Tuning a nanobody against a CHAD domain-containing protein

The target is a CHAD domain-containing protein from an unclassified Nitrospirota bacterium, and the sequence used may be just one domain of it.

Target sequence: MAENVVRGKSLAAVASDIADGFVYLNPLVIKDFPTDIYKDLHNQMRKLQTAIRTDKFPSHDQTAIRNRNMRLQRLHQAIVVLQNSARVKKIIL

Starting nanobody: QVQLQESGGGLVQAGGSLRLSCAASGSIISLYTTTWYRQAPGKQREWVATMNDIGFIVYASSVEGRFTLSRDNAKNTVYLQMNSLKPEDTAVYYCNLRQDGAEYWGQGTQVTVSS

Predicted starting complex, target first:
């Protein structure tokens, strides 16, 4: 097969993509990631949730409220997937 | 048994480029999650870049936008293209393969970036 070249993303950028619905974590994707990635991605997703929660609430904009809630929910679901995978692999987050 | 051979290290001036290779024998490299680590003198080994078996790629924030992973399955080799190199990138670079608890390391290749 030909060489596969992909431009890089940081884990902060991956967390943002998860929130926006562009990346979906599942256990098979992450099962062989190093411990450092588990810890750093967990930290990045939690930091992003905090940032979303502390940002100014978009009163009177129902689309923005829905988008905010969807981003928090997607991050929550990904955090649960990561936490469960970490527990199976005995990684302490 | 799986064996890994890193190559492509050397001395380069700041701003320059190098391409590291991790060639595998004894198994098919695309079945593994491939990680590049690096270790500078007196520092802990740190994660640099990872590609899993389905091609999902992530980078450490310190190298994002400058380093690129790729894989050539015909040559059974993973590459780390390193551009815009800085003196802080000076380290021994190690290739690691992981699959379901099995883990394999190469010997390392030295990268030295002069100012």
């Amino acid at each position: 097969m030909a060489e596969n070249v992909v431009r890089g993303k940081s884990l902060a950028a991956v967390a943002s993509d998860i929130a926006d619905g562009f990346v979906y974590l599942n256990p098979l994707v992450i099962k062989d990631f190093p411990t450092d990635i588990y810890k750093d991605l967990h930290n990045q997703m939690r930091k992003l949730q905090t940032a979303i929660r502390t940002d100014k609430f978009p009163s009177h904009d129902q689309t923005a409220i829905r988008n905010r809630n969807m981003r928090l929910q997607r991050l929550h679901q990904a955090i649960v997937v990561l936490q469960n995978s970490a527990r199976v692999k005995k990684i302490i987050l | 048994q799986v064996q890994l051979q890193e190559s492509g290290g050397g001395l380069v001036q700041a701003g320059g480029s190098l391409r590291l290779s991790c060639a595998a024998s004894g198994s098919i490299i695309s079945l593994y999650t491939t990680t590049w680590y690096r270790q500078a003198p007196g520092k802990q080994r740190e994660w640099v870049a990872t590609m899993n078996d389905i091609g999902f790629i992530v980078y450490a924030s310190s190298v994002e936008g400058r380093f690129t992973l790729s894989r050539d399955n015909a040559k059974n080799t993973v590459y780390l293209q390193m551009n815009s190199l800085k003196p802080e990138d000076t380290a021994v670079y190690y290739c690691n393969l992981r699959q379901d608890g099995a883990e394999y390391w190469g010997q390392g290749t030295q990268v030295t970036v002069s100012s």

The site combines the target's loop residues Asn4 to Ser10 and Asp32 to Pro34 with helical residues including Leu11, Val14, Val29, Lys31, Asp36 and Ile37. Numbering runs sequentially along each chain and follows no antibody scheme. All structures are computed, as is every verdict on whether a swap helps, hurts or maintains binding; nothing is measured.

Q: What does T33K/F56L do to the starting design?

A: It gives a far poorer predicted binder. Originally, Thr33 in CDR1 rests against the target's Asp32, and Phe56 in CDR2 covers the target's Val14, Val23, Val29 and Phe33. Leucine may fill that hydrophobic patch less well, but the candidate cannot be placed reliably, and either swap could be responsible.

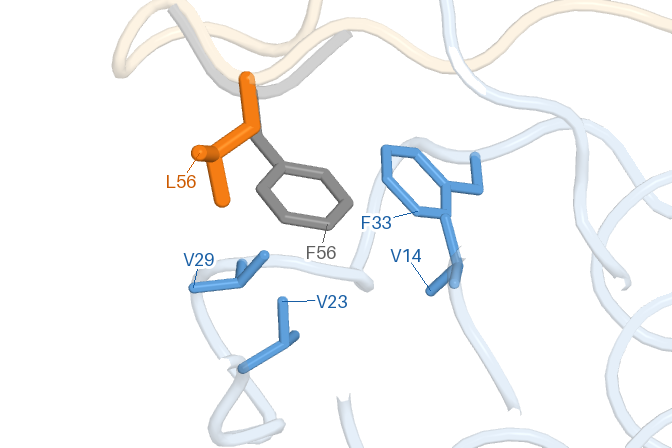
F56L, overlaid on the earlier design's pose, with the old side chain gray, the new one orange and target Val14, Val23, Val29 and Phe33 blue. Only one of the repeated predictions is pictured each time, with dashes for its possible hydrogen bonds; the discussion ignores those that don't recur across predictions.

Q: How does T35S/Q99L fare?

A: Predicted affinity falls sharply. In the starting design, CDR1's Thr35 sits against target Pro34, while CDR3's Gln99 only grazes target Asp32. Serine lacks threonine's methyl group, which may matter, but no trustworthy pose emerges to show it.

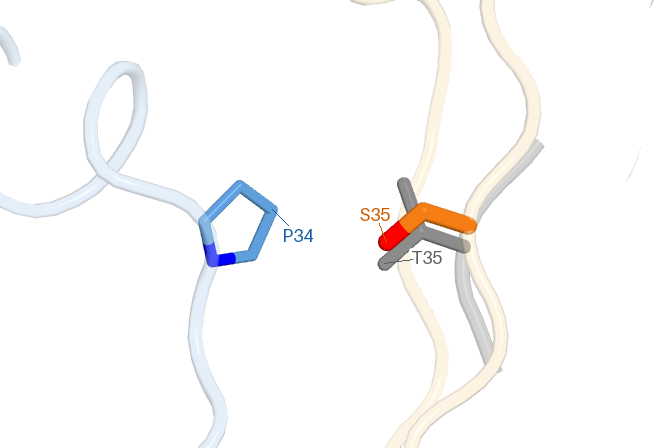
T35S beside target Pro34.

Q: What about T50N/Q99R?

A: This candidate is a better predicted binder and becomes the best design so far. Asn50 in CDR2 meets target Phe33 and Ile37 as threonine did, and Arg99 still only brushes target Asp32. The binder's Arg98 now hydrogen-bonds to that aspartate's backbone and lies against target Pro34, although binder Thr35 and Phe56 lose some packing. Neither swap can be credited alone.

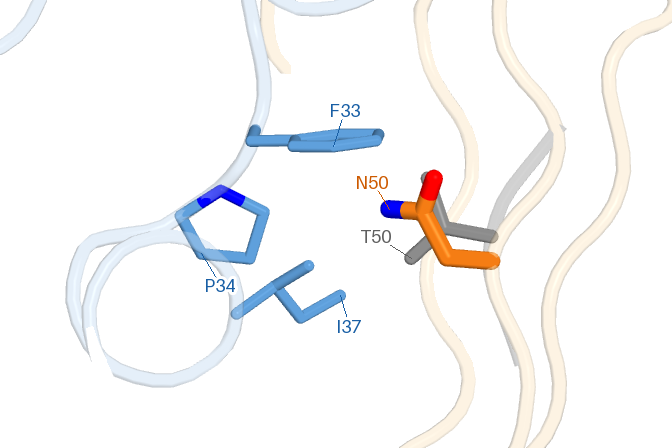
T50N with target Phe33, Pro34 and Ile37.

Q: With those swaps in place, what does R99L do?

A: The modelled interaction gets weaker. Leu99 skims target Lys31 and Asp32, hardly different from arginine's faint contact. The contacts leave this unexplained, though a positive charge near the aspartate may help.

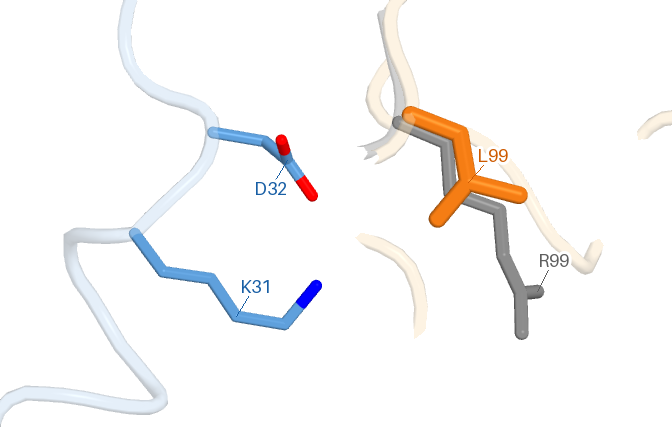
R99L near target Lys31 and Asp32.

Q: How does Y59R/R98Y compare with the best design so far?

A: It is computed to be strongly unfavorable. Arg59 in CDR2 keeps tyrosine's backbone bond to target Lys9 and adds a hydrogen bond to target Gly8, but brings positive charge close to target Arg7. Tyr98 merely leans on target Asp32, giving up arginine's hydrogen bond and Pro34 contact. Both changes could contribute.

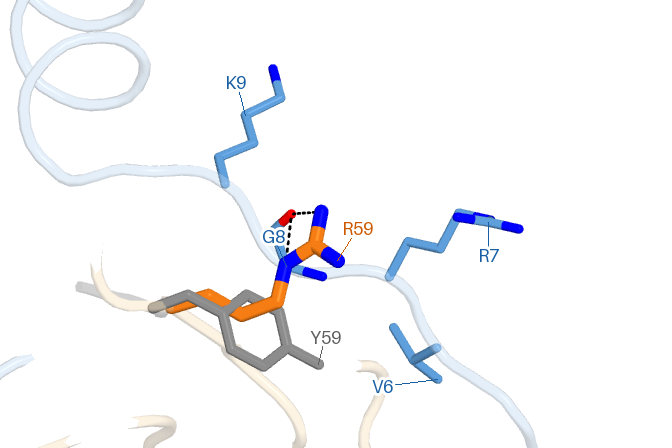
Y59R alongside target Val6, Arg7, Gly8 and Lys9.

Q: What happens with R98L/R99Q?

A: Predicted affinity drops steeply. Leu98 touches target Asp32 but cannot donate a side-chain hydrogen bond, and it misses target Pro34. Gln99 stays peripheral, and framework Trp47 loses target Asp36. Removing two positive charges near an aspartate is a plausible cost.

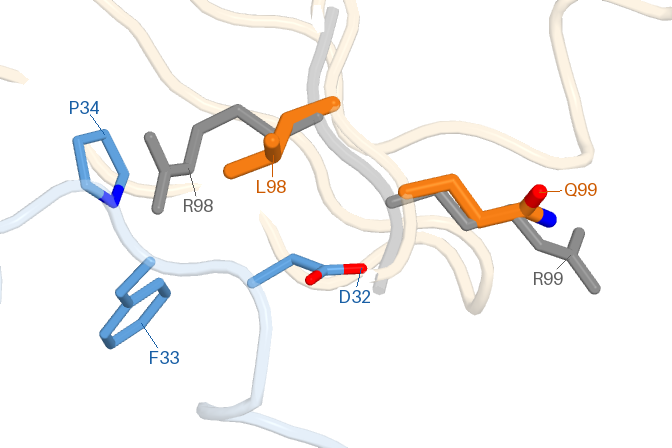
R98L/R99Q facing target Asp32, Phe33 and Pro34.

Q: What is the effect of N50L?

A: The modelled interaction gets stronger, making this the best design so far, with Arg99 retained. Leu50 contacts the same target Phe33 and Ile37, whose nonpolar side chains probably suit it better than a polar amide. Binder Thr35, Tyr37 and Ile54 also gain packing against target Pro34, Asp36 and Val29, respectively.

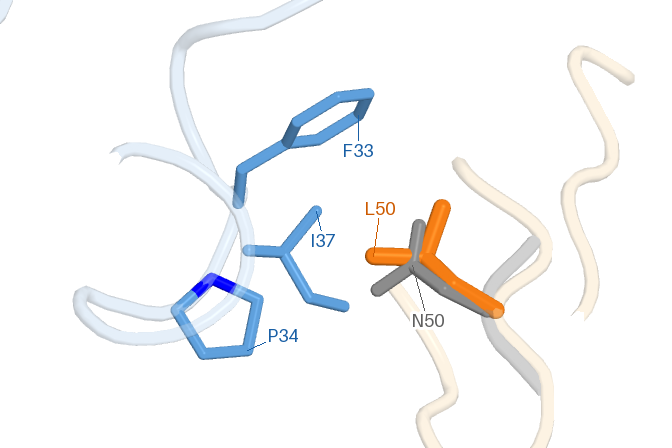
N50L among target Phe33, Pro34 and Ile37.

Q: Starting from that design, how does Y59E/R98K do?

A: It is a poorer predicted binder. Glu59 preserves the backbone bond to target Lys9 but loses tyrosine's packing against it. Lys98 rests on target Asp32 without arginine's hydrogen bond or Pro34 contact, and framework Glu64 loses contacts with target Lys9 and Ser10. The two swaps' effects cannot be separated here.

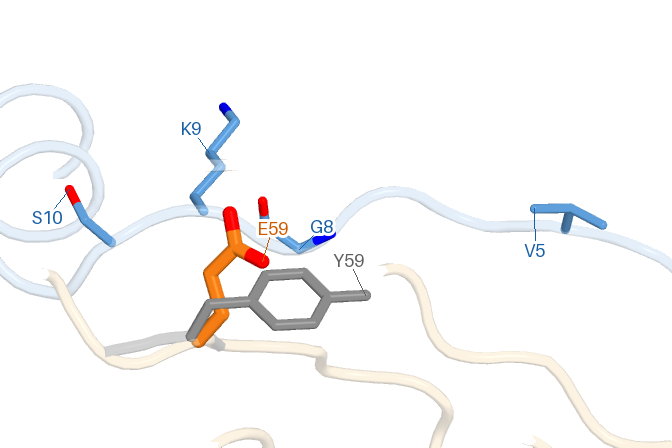
Y59E with target Val5, Gly8, Lys9 and Ser10.

Q: What does D53L do?

A: The swap is predicted to be harmful. Asp53 in CDR2 forms a salt bridge with target Lys31, whereas leucine only grazes Lys31 and Asp32. A greasy side chain may be ill suited to this charged edge, quite apart from the lost bridge.

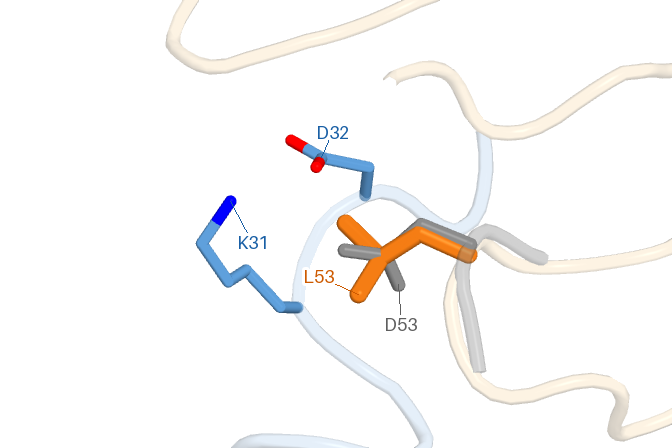
D53L next to target Lys31 and Asp32.

Q: And T35N?

A: Predicted affinity falls. Asn35 still touches target Pro34, but framework Tyr37 loses its packing on Pro34 and Asp36 and its hydrogen bond to the latter. The larger amide may disturb this neighbor.

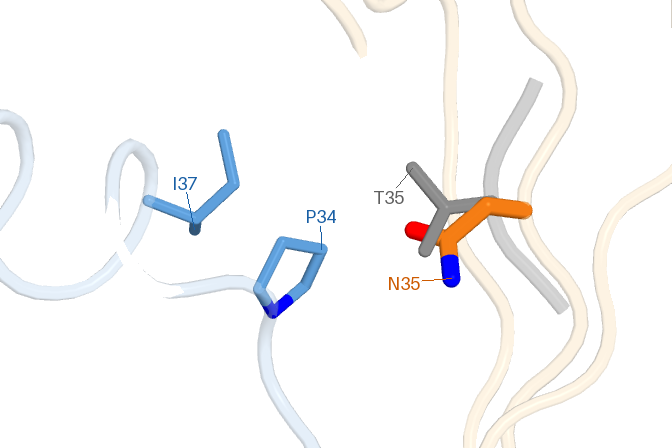
T35N near target Pro34 and Ile37.

Q: How does G55H turn out?

A: It is predicted to be harmless but brings no clear gain, so it is not kept. Gly55 in CDR2 has no consistent target contact, and histidine just brushes target Val6. Binder Asp53 loses its salt bridge to target Lys31, suggesting that the bridge itself is dispensable.

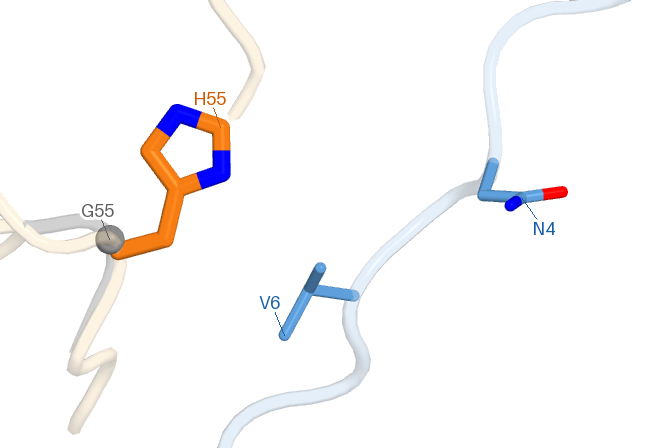
G55H beside target Asn4 and Val6.

Q: What comes of R98E/D100N?

A: The modelled interaction gets much weaker. Glu98 trades arginine's hydrogen bond and Pro34 packing for a negative charge near target Asp32. In CDR3, Asn100 keeps its backbone bond to Asp32 and sheds aspartate's like-charge approach, but forfeits the salt bridge with target Lys31. Together they probably spoil the charge match.

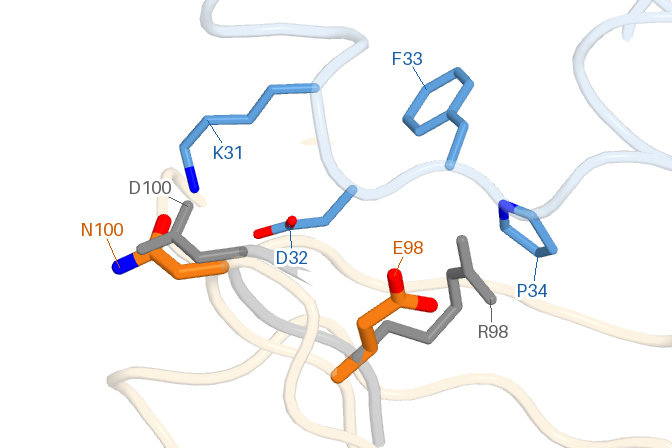
R98E/D100N opposite target Lys31, Asp32, Phe33 and Pro34.

Q: How does T35A/D100R fare?

A: This candidate is a much poorer predicted binder. Ala35 no longer holds target Pro34, and Arg100 keeps the backbone bond to target Asp32 but cannot pair with the positive Lys31. Either loss, or both, may account for it.

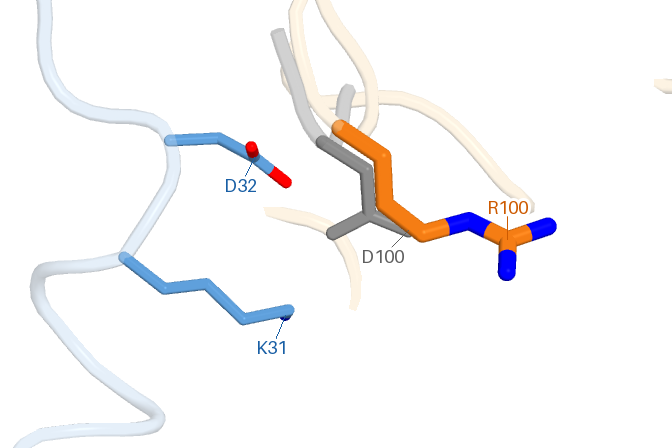
D100R with target Lys31 and Asp32.

Q: What does R98K do alone?

A: It is computed to be unfavorable. Lysine keeps the charge and touches target Asp32, yet loses the hydrogen bond to its backbone and the packing on Pro34. Binder Thr35 and Tyr37 lose contacts too. Arginine's broad, flat guanidinium group apparently supplies something beyond charge.

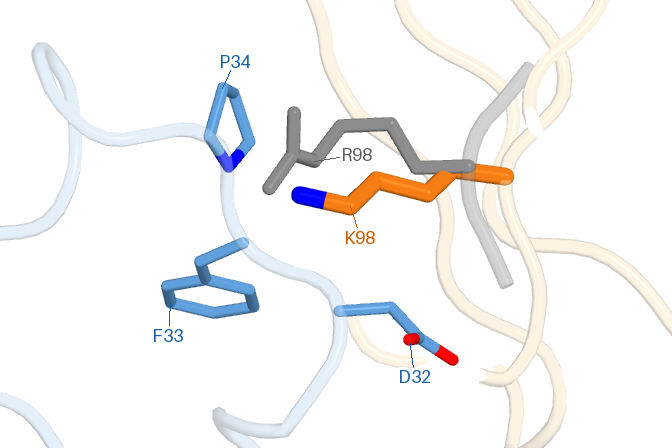
R98K against target Asp32, Phe33 and Pro34.

Q: What is the result of F56R?

A: Predicted affinity plunges. Phenylalanine covers target Val14, Val29 and Phe33, while arginine scarcely reaches Val29, and binder Ile54 loses that valine as well. This hydrophobic patch seems a poor home for a charge.

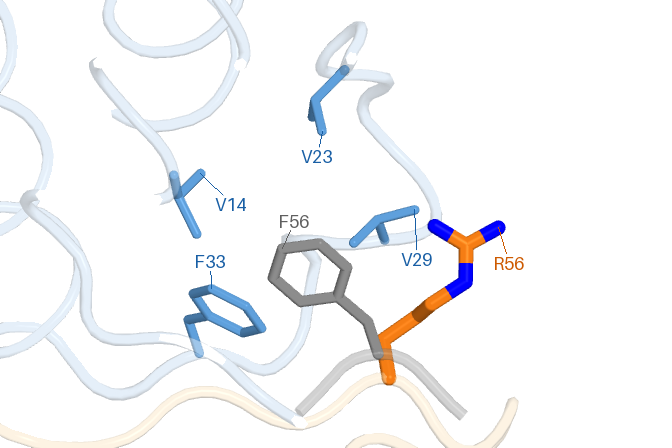
F56R by target Val14, Val23, Val29 and Phe33.

Q: What about I54L?

A: Predicted affinity is essentially unchanged, and Ile54 stays. Leucine at this CDR2 position keeps target Val29 and adds Leu28, while binder Asp53 loses its salt bridge. The two similar hydrophobic side chains appear interchangeable.

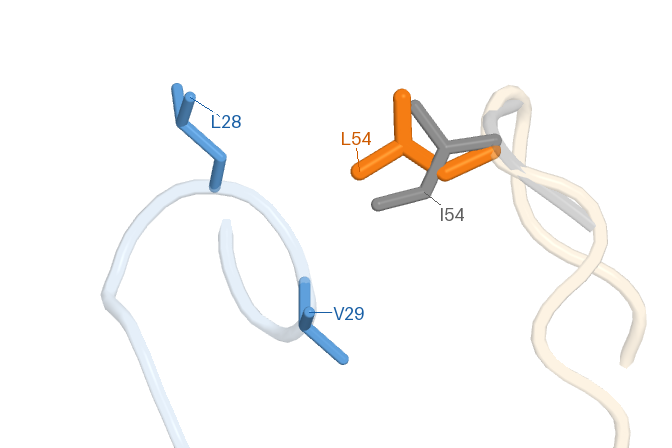
I54L with target Leu28 and Val29.

Q: How does D100T compare?

A: The modelled interaction weakens. Thr100 keeps the backbone bond to target Asp32 but loses the salt bridge to Lys31, and binder Thr35 and Tyr37 slip off target Pro34. A new bridge from binder Arg19 to target Glu3 does not compensate. Aspartate's attraction to Lys31 seems to outweigh its repulsion from Asp32.

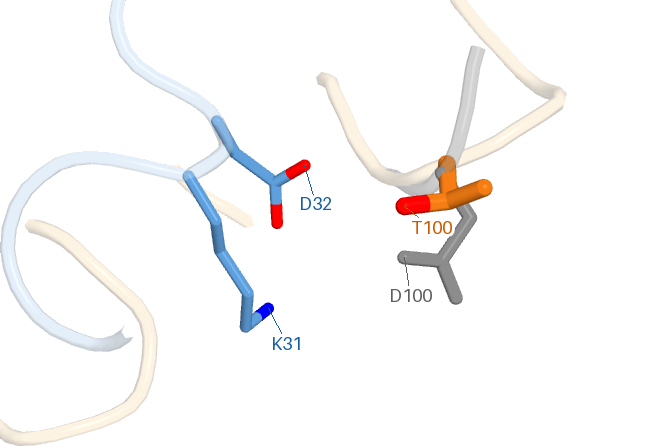
D100T near target Lys31 and Asp32.

Q: What happens with N52F?

A: It is predicted to be very harmful. Asn52 in CDR2 hydrogen-bonds to the backbone of target Val29, which a phenyl ring cannot do. Crowding is also possible, but the candidate's pose is too uncertain to tell.

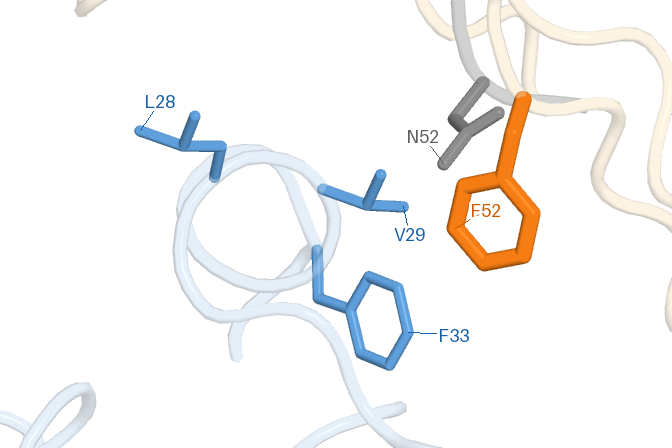
N52F with target Leu28, Val29 and Phe33.

Q: What does F56W do?

A: Predicted affinity rises, and the swap is kept. Where phenylalanine met target Val14, Val29 and Phe33, tryptophan spans Asn4, Val5, Val6, Val23, Leu25 and Val29 and hydrogen-bonds to the Asn4 backbone. Binder Ile57 gains backbone bonds to target Val6 and Gly8, though binder Glu64 loses a bond to target Ser10. The larger ring, with its NH donor, probably helps secure the target's N-terminal loop.

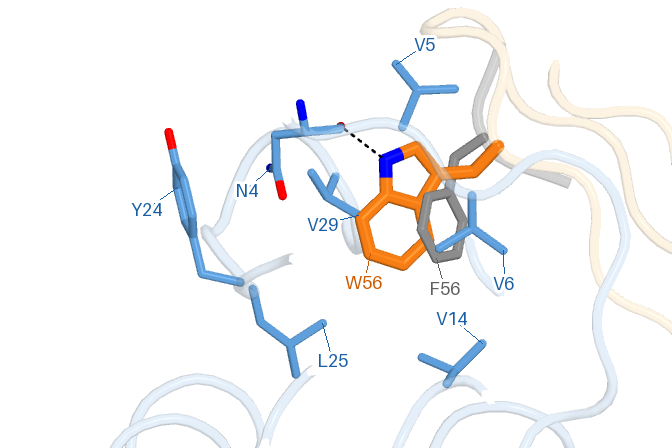
F56W amid target Asn4, Val5, Val6, Val14, Tyr24, Leu25 and Val29.

The best design overall carries T50L/F56W/Q99R. It is a far better predicted binder than the start, with a confidently modelled interface.

Final nanobody: QVQLQESGGGLVQAGGSLRLSCAASGSIISLYTTTWYRQAPGKQREWVALMNDIGWIVYASSVEGRFTLSRDNAKNTVYLQMNSLKPEDTAVYYCNLRRDGAEYWGQGTQVTVSS

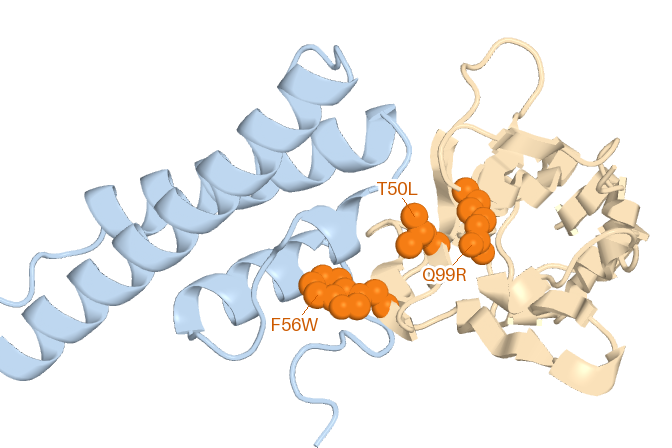
The whole final complex, with the target pale blue, the binder pale orange and the side chains that differ from the start as orange spheres.

Against this target, the predictions favor a hydrophobic CDR2 center: tryptophan at binder position 56, reaching from the target's N-terminal loop to Val29, and leucine at 50 against target Phe33 and Ile37. They also favor retaining binder Asn52 for its backbone partner at target Val29, and Thr35 beside target Pro34. Binder Ile57 and Tyr59 pair with the N-terminal loop through their backbones, while framework Tyr37 and Trp47 meet the helix around target Asp36.

At the target's charged edge, the predictions favor binder Arg98 against Asp32 and Pro34, and Asp100 against Lys31, with arginine preferred to leucine at 99 and aspartate to leucine at 53. Binder positions 54 and 55 tolerate the swaps tried. The changes to avoid are a positive charge at 56, a bulky ring at 52, asparagine at 35, loss of the acid at 100, and replacement of Arg98, even by lysine.